# Side-chain edits to a minibinder against a PadR family regulator

The starting design was an 87-residue helical minibinder, modelled with its second and fourth helices against the target, a bacterial PadR family transcriptional regulator. Every structure and binding outcome described here was computed, and none was measured.

Target sequence: MAGFERLEAQNLTKNFNEALILAILARGEMHGYQIALEMEERSGGLFRFNHGTLYPILHKLEKEKTIAGVWRPEGPKKKRKLYTLTRRGRRYLDWQASEWRRFMETFLSIIEEGES

Starting binder sequence: GEKLKEVSLAEWLRAFAKVAREKMNVKDLREFIEVFNPETYDEKQKEREKLLRKFGLPVPKLSNEEDRSIAHVAIMFISLLAVKANQ

The predicted pose of the binder on its target:
């Protein structure tokens, strides 16, 4: 808890994308291309990440040890990296969910005041 | 179509939410998310202006990187709500 960044205006987009990736991996381990497919499917086609966007985020999360990559055989001569959510990653996801809930409550309050 | 008018972010988001629900399909919404991505914001200026003109939307006033991030996340949320409303 004490080691995670607070959600602030300047880091919203970065944290949004990370929270989605962590939430997807909380449902099960998968390869990078499967994470991208799951994001697209669950968003009704809205969130389509290209390789240039997705893999740097995965690298960062792996460096921070919130996810782990394990090389698995994918046939006799191939390996593919399988990503899993770590225990630290589960704590980070819980932190993110709490921060996003707080942010959304504030955001909706501001919008609703502007309408009334 | 010469210069697009600039309005506050709050005013822009209200206009975007209405147009998104009434006139945009998923492909359109995805394009808006892409052209407002803070990492490529300046590179996408022409694409963004074209898209704004297509839907009769003004330009949001985004003075710094924080404003760009807020706008981008708000667009993603509004787009998700618009998609869910059409299911």
């Amino acid at each position: 808890m004490a080691g995670f960044e607070r959600l602030e205006a300047q880091n919203l987009t970065k944290n949004f994308n990370e929270a989605l990736i962590l939430a997807i991996l909380a449902r099960g381990e998968m390869h990078g291309y499967q994470i991208a497919l799951e994001m697209e499917e669950r968003s009704g086609g809205l969130f389509r990440f290209n390789h240039g966007t997705l893999y740097p985020i995965l690298h960062k999360l792996e460096k921070e040890k919130t996810i782990a990559g394990v090389w698995r055989p994918e046939g006799p001569k191939k390996k593919r990296k399988l990503y899993t959510l770590t225990r630290r990653g589960r704590r980070y996801l819980d932190w993110q969910a709490s921060e996003w809930r707080r942010f959304m409550e504030t955001f909706l309050s501001i919008i609703e005041e502007g309408e009334s | 179509g010469e210069k697009l008018k600039e309005v506050s972010l709050a005013e822009w988001l209200r206009a975007f939410a209405k147009v998104a629900r009434e006139k945009m399909n998923v492909k359109d919404l995805r394009e808006f998310i892409e052209v407002f991505n803070p990492e490529t914001y300046d590179e996408k200026q022409k694409e963004r202006e074209k898209l704004l003109r297509k839907f009769g939307l003004p330009v949001p006033k985004l003075s710094n990187e924080e404003d760009r991030s807020i706008a981008h996340v708000a667009i993603m949320f509004i787009s998700l709500l618009a998609v869910k409303a059409n299911q």

On binder helix 4, Val73, Met76 and Phe77 gathered around target Phe16, while His72 hydrogen-bonded to target Thr13. Binder Leu29, Arg30 and Ile33 from helix 2 joined Ser79, Leu80 and Val83 around Leu46, in a target loop. Each step edited the baseline, meaning the best binder up to that point.

Step 1. Lysine was put in place of Phe77, which lay against target Phe16, Trp100 and Met104. Against the baseline, the variant lost on predicted affinity. No reliable binding arrangement emerged, plausibly because a charge is costly to bury among nonpolar side chains.

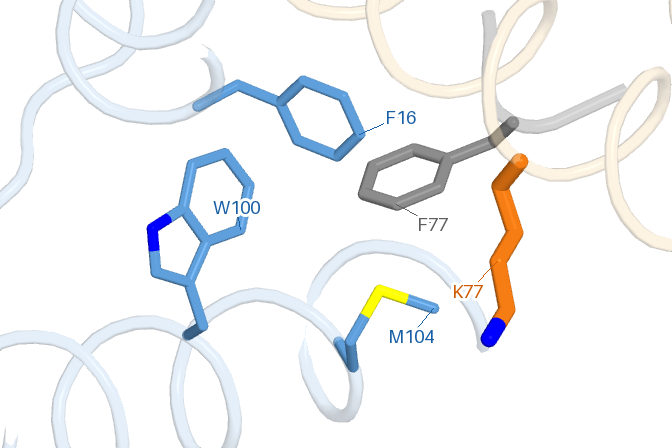
Lysine (orange) in place of binder Phe77 (gray), with target Phe16, Trp100 and Met104 (blue). Only one of the repeated predictions is pictured each time, with dashes for its possible hydrogen bonds; the description keeps to bonds found in a majority of the models.

Step 2. Glutamine was tried in place of Phe77, facing the same patch. Upon this edit, the complex was predicted to form less readily. Its geometry was again uncertain, suggesting that even an uncharged polar group suited the patch poorly.

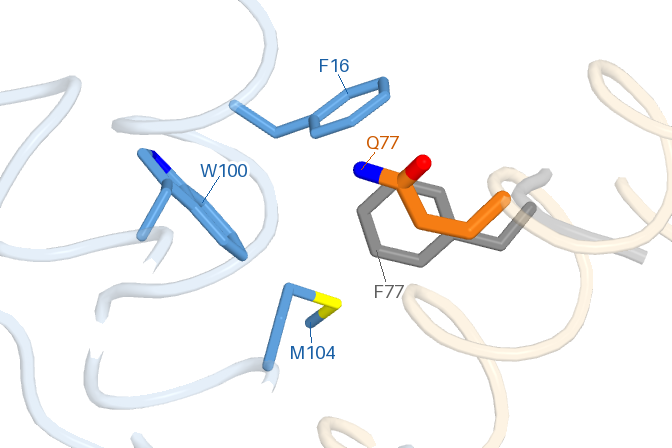
Glutamine in place of binder Phe77, with target Phe16, Trp100 and Met104.

Step 3. Isoleucine went in place of Arg30, and tyrosine in place of Pro38, a loop residue that grazed target Thr13. The arginine had hydrogen-bonded to the backbone of target Gly45 and touched Leu46 and the similarly charged Arg48. The pair had no appreciable effect on modelled binding. Ile30 kept only target Leu46, and Tyr38 remained peripheral. Binder Val26 lost target Gly45, while binder Ser69 gained a hydrogen bond to the backbone of target Ala9, so gains and losses may have cancelled.

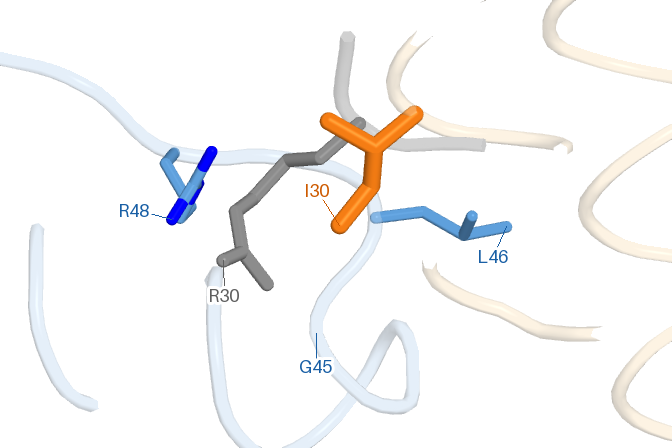
Isoleucine in place of binder Arg30, with target Gly45, Leu46 and Arg48.

Step 4. Isoleucine was put in place of Leu29, which touched target Leu46, and tryptophan in place of Phe77, on the target's Phe16 patch. Together they probably impaired binding, according to the prediction. The binder could not be placed with confidence. Tryptophan may have been too bulky, although either edit could have been responsible.

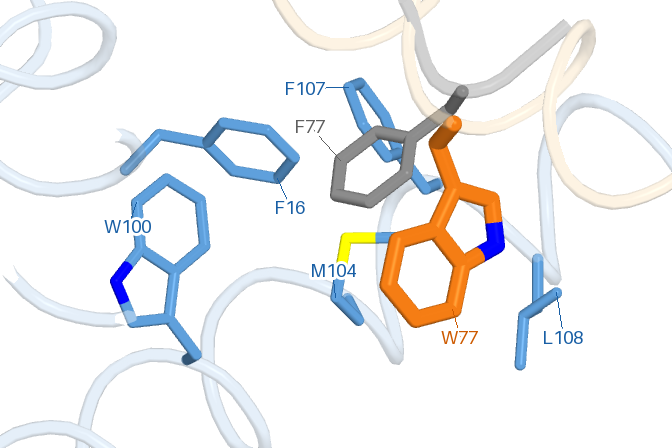
Tryptophan in place of binder Phe77, with target Phe16, Trp100, Met104, Phe107 and Leu108.

Step 5. The binder received alanine in place of Val19, a helix 1 residue without lasting target contact, and methionine in place of Phe77, on the same nonpolar patch. The computed outcome for binding was essentially no change. Met77 kept the ring's partners and added target Phe103, suggesting that a flexible hydrophobic chain could stand in for the ring.

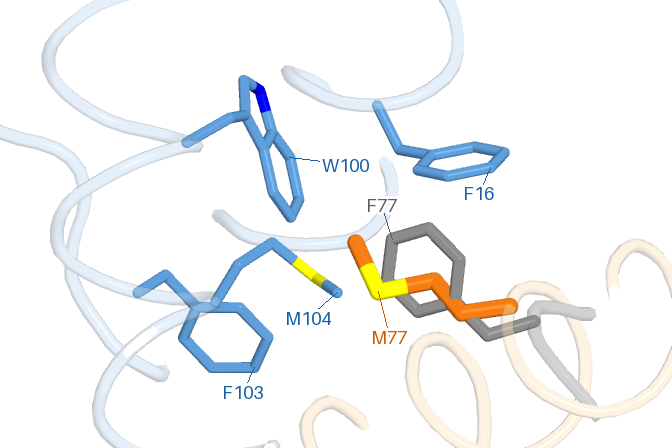
Methionine in place of binder Phe77, with target Phe16, Trp100, Phe103 and Met104.

Step 6. Valine went in place of Leu80, which rested on target Ser43 and Leu46. The variant roughly tied with the baseline on predicted affinity. Val80 kept target Leu46 and exchanged Ser43 for Phe47, apparently an even trade.

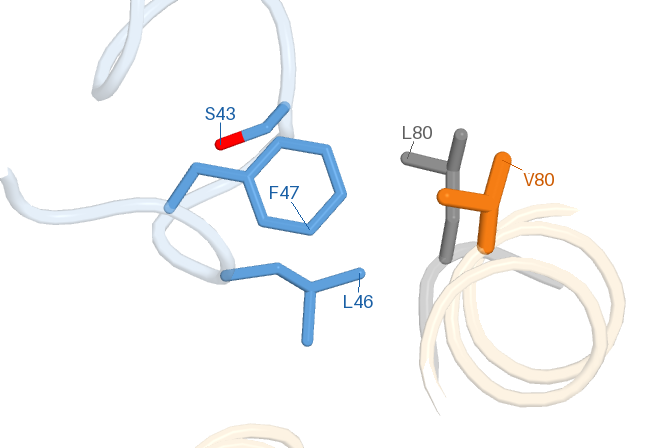
Valine in place of binder Leu80, with target Ser43, Leu46 and Phe47.

Step 7. Leucine was put in place of Arg30, the hydrogen-bond partner of target Gly45, and isoleucine in place of Val83, which touched target Leu46. Upon these edits, the modelled complex formed far less readily. No trustworthy structure was available to explain the drop, though both edits bordered target Leu46 and may have disturbed the fit around it.

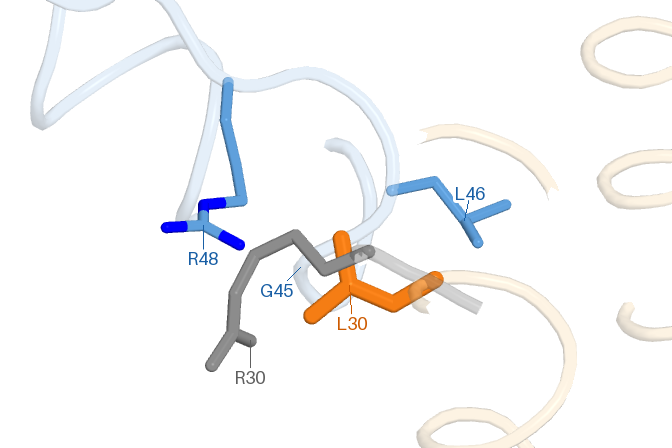
Leucine in place of binder Arg30, with target Gly45, Leu46 and Arg48.

Step 8. Isoleucine went in place of Val26, on helix 2 beside target Gly45, and asparagine in place of Val73, which sat among target Leu12, Thr13, Phe16 and Trp100. The predicted effect on binding was unfavorable. The binder's position was unresolved. An amide in a largely nonpolar pocket was a plausible cause, but it was not tested alone.

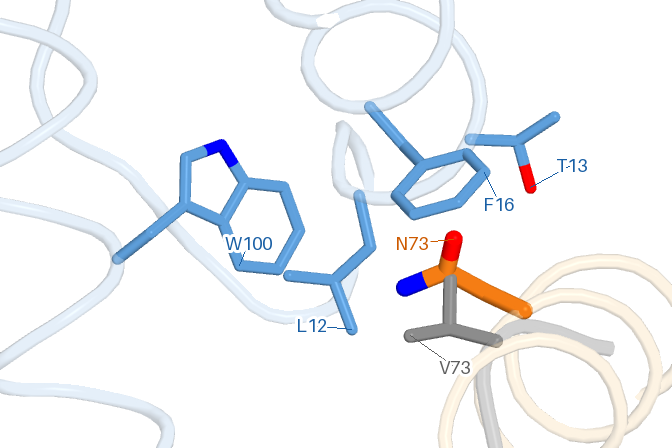
Asparagine in place of binder Val73, with target Leu12, Thr13, Phe16 and Trp100.

Step 9. Tyrosine was tried in place of Val83, a neighbor of target Leu46. It probably made no difference to modelled binding. The ring additionally reached target Ser43 and Gly44, but binder Arg30 lost target Leu46, perhaps offsetting the gain.

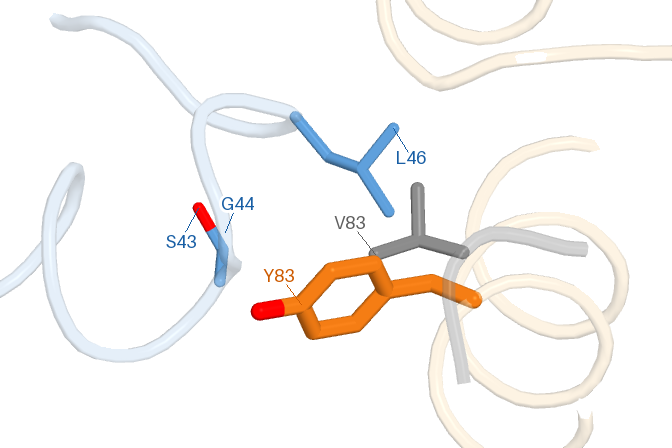
Tyrosine in place of binder Val83, with target Ser43, Gly44 and Leu46.

Step 10. The binder received phenylalanine in place of Ile70, on helix 4 against target Ala9 and Leu12, and methionine in place of Phe77, on the target's Phe16 patch. The outcome for predicted binding was an improvement, and both edits entered the baseline. Phe70 met target Leu12, Phe103, Phe107 and Ile110, while Met77 again added Phe103. The tie in step 5 pointed toward the new ring's wider hydrophobic reach as the reason, although the edits may have cooperated.

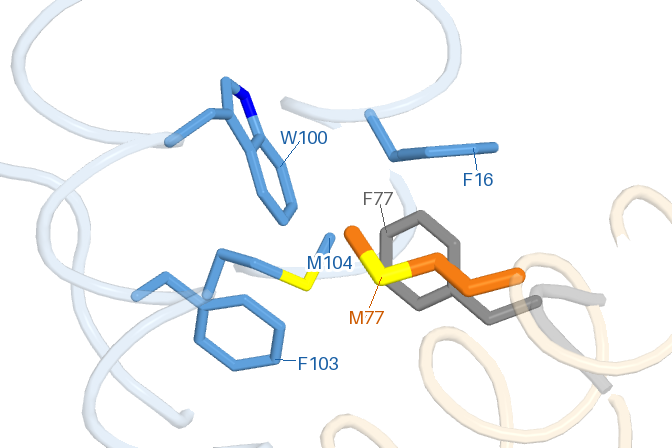
Methionine in place of binder Phe77, with target Phe16, Trp100, Phe103 and Met104.

Step 11. Tyrosine went in place of Leu13, which brushed target Phe107 and Ile111 from helix 1, and histidine in place of Val73, in the pocket by target Phe16. Against the baseline, the variant lost on computed affinity. Tyr13 settled against target Phe107, Ile110 and Ile111, and His73 hydrogen-bonded to target Thr13. However, binder His72 lost its bond to that threonine, and binder Leu29 and Phe70 lost target Leu46 and Leu12, respectively. As in step 8, a polar residue may have fitted the pocket badly.

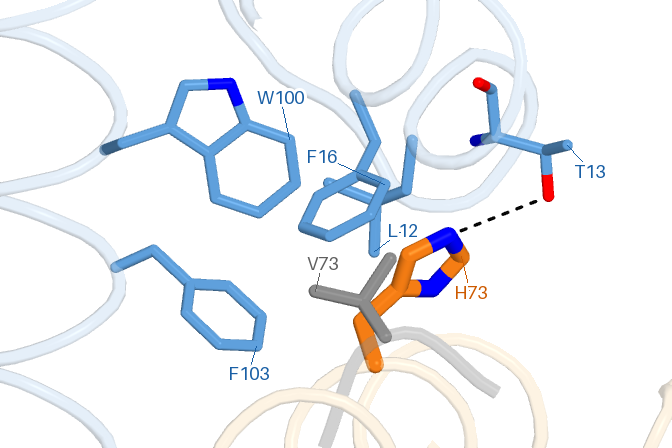
Histidine in place of binder Val73, with target Leu12, Thr13, Phe16, Trp100 and Phe103.

Step 12. Tryptophan was put in place of Arg30, which met target Gly45, Leu46 and Arg48, and threonine in place of Met76, which touched target Phe16 and Phe47. The complex was then predicted to form much less readily. No dependable arrangement was found. Losing the arginine's hydrogen bond, the methionine's nonpolar reach, or both could have been the cause.

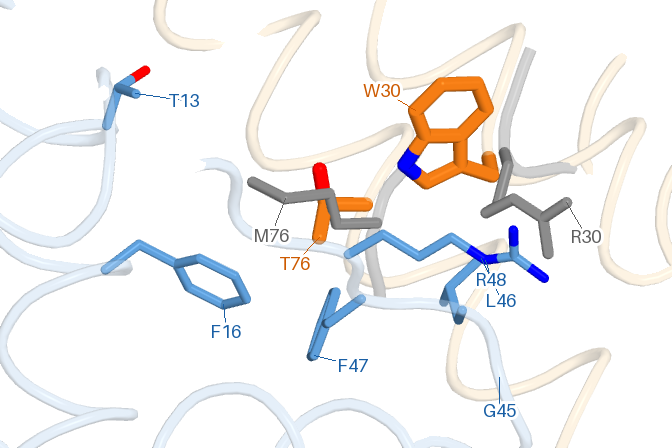
Tryptophan in place of binder Arg30 and threonine in place of binder Met76, with target Thr13, Phe16, Gly45, Leu46, Phe47 and Arg48.

Step 13. Asparagine went in place of Ala17, on helix 1 without a steady partner, and aspartate in place of Ser69, on helix 4 and lightly touching target Ala9, Gln10, Leu12 and Thr13. The pair was favorable for modelled binding and was carried forward. Asp69 hydrogen-bonded to target Thr13 and the backbone of Asn11, whereas Asn17 only skimmed target Ile111 and Glu115. Binder Met77 also gained target Phe107, and binder Leu80 gained target Phe47. The carboxylate may have anchored the start of the target helix, though its contribution was not isolated.

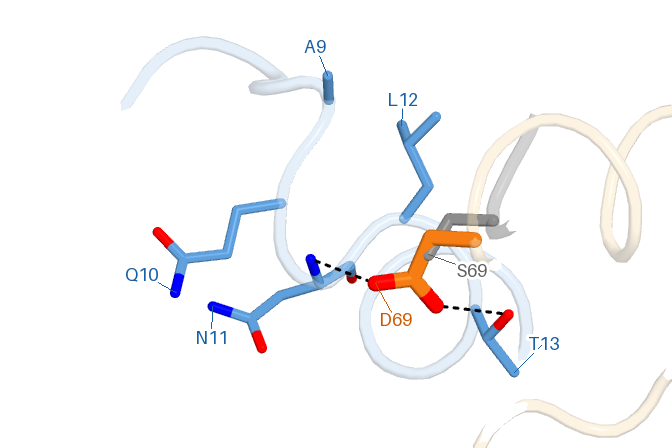
Aspartate in place of binder Ser69, with target Ala9 through Thr13.

Step 14. Threonine was tried in place of Pro38, the loop residue that grazed target Thr13. By prediction, it probably improved binding, and it was retained. Thr38 held no persistent target contact, so the effect seemed indirect, perhaps through a more flexible loop. Binder Asp69 gained hydrogen bonds to the backbone of target Leu12 and Thr13, and binder Ile78 reached target Ile111. Binder His72 and Val73 lost packing against target Thr13 and Phe16, respectively.

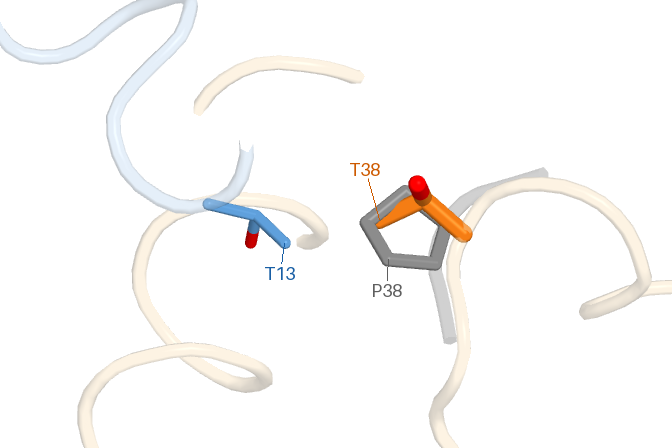
Threonine in place of binder Pro38, with target Thr13.

Step 15. Binder helix 4 received alanine in place of Glu66, which touched target Gln10, and glycine in place of Ala74, which touched target Phe107. The expected outcome for binding was an improvement, and both were kept. Ala66 had no stable partner and Gly74 scarcely reached target Phe107, while binder Arg14 gained packing against target Ile110. The contacts did not clearly explain the gain.

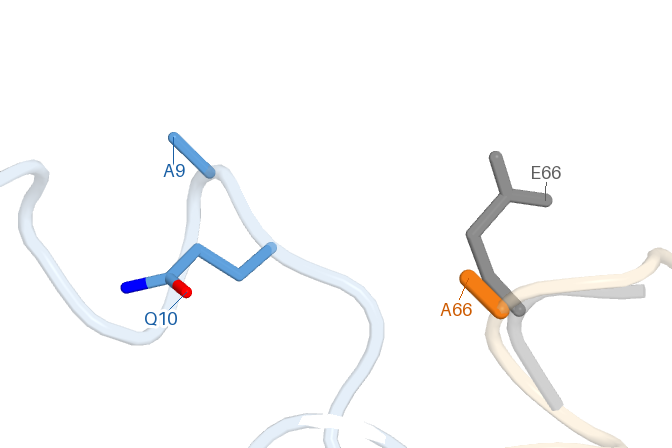
Alanine in place of binder Glu66, with target Ala9 and Gln10.

Step 16. Isoleucine went in place of Arg14, on helix 1, and methionine in place of Phe70. The arginine had lain against target Ile110 and Ile111, hydrogen-bonding to the former's backbone, and the ring had touched target Leu12, Phe103 and Phe107. The variant lost to the baseline on predicted affinity. Ile14 met only target Gly114, and Met70 lost target Phe107. Either loss may have outweighed a regained bond between binder Asp69 and target Asn11.

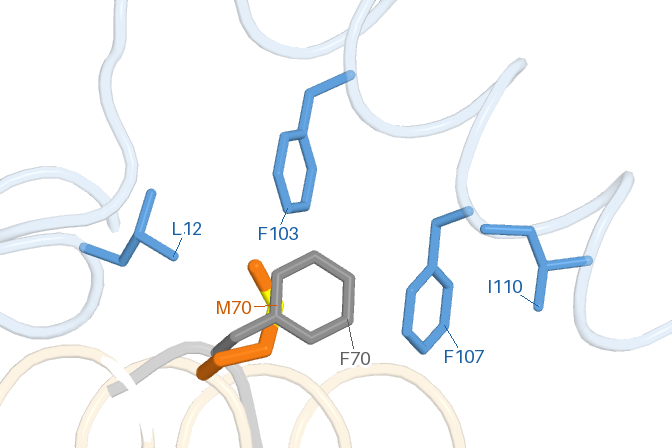
Methionine in place of binder Phe70, with target Leu12, Phe103, Phe107 and Ile110.

Step 17. Isoleucine was tried alone in place of Arg30, which still met target Gly45, Leu46 and Arg48. Upon this edit, the modelled complex formed less readily. Ile30 kept only target Leu46, and binder Val26 lost target Gly45. The backbone hydrogen bond seemed worth more than relief from charge repulsion. In step 3, the accompanying edit or the different baseline may have masked this cost.

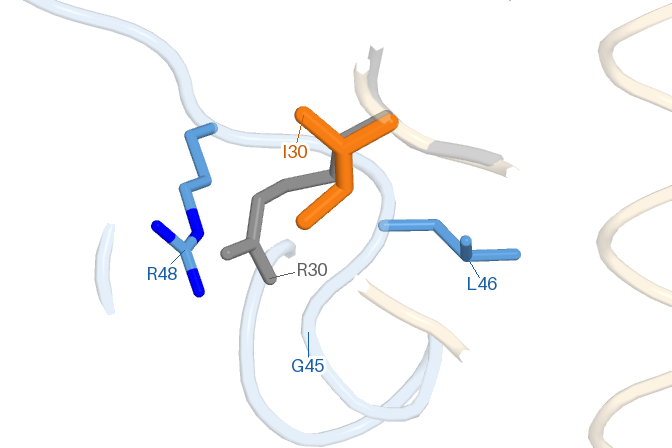
Isoleucine in place of binder Arg30, with target Gly45, Leu46 and Arg48.

Step 18. Serine went in place of His72, which hydrogen-bonded to target Thr13. The edit had no clear effect on predicted binding and was not kept. Ser72 hardly reached the threonine, but binder Asp69 may have made the lost bond redundant.

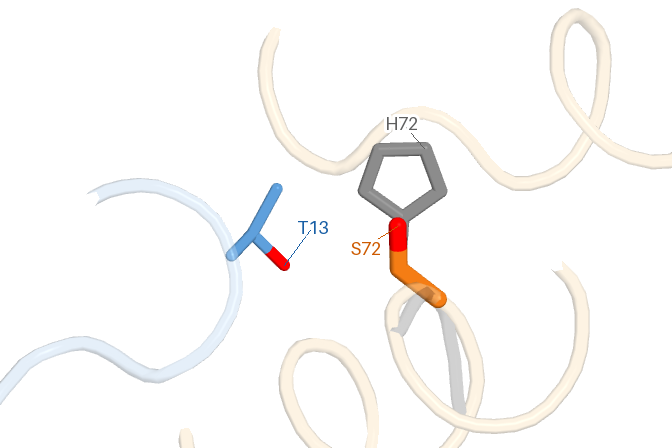
Serine in place of binder His72, with target Thr13.

The best design was the baseline set in step 15, carrying Asn17, Thr38, Ala66, Asp69, Phe70, Gly74 and Met77. Its interface was confidently modelled, and its predicted binding was far better than that of the start.

Final binder sequence: GEKLKEVSLAEWLRAFNKVAREKMNVKDLREFIEVFNTETYDEKQKEREKLLRKFGLPVPKLSNEADRDFAHVGIMMISLLAVKANQ

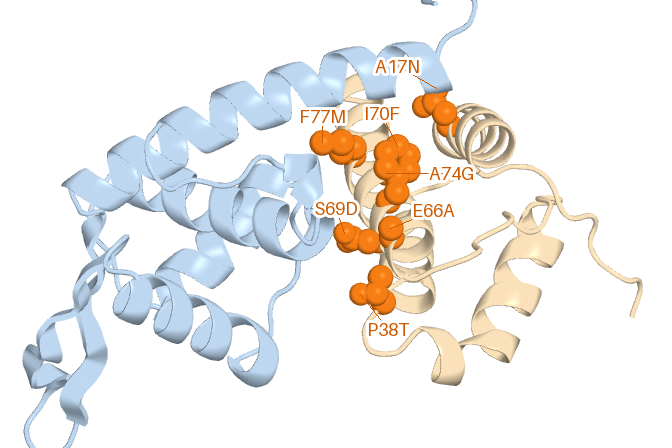
The final complex, with the target pale blue, the binder pale orange and side chains that differ from the start as orange spheres.

The predictions favored a hydrophobic face on binder helix 4 against target Leu12, Phe16, Trp100, Phe103 and Phe107. That face had an aromatic ring at position 70, valine at 73, methionine at 76, and methionine or phenylalanine at 77. Around it, they favored hydrogen bonds to the target backbone from binder Arg14, Arg30 and Asp69, along with threonine at loop position 38 and nonpolar packing around target Leu46. Binder positions 72, 80 and 83 tolerated some variation. The clearest things to avoid were a polar or charged residue at 77 and removal of Arg30. Paired edits also argued, less firmly, against polar residues at 73 and 76 and tryptophan at 77.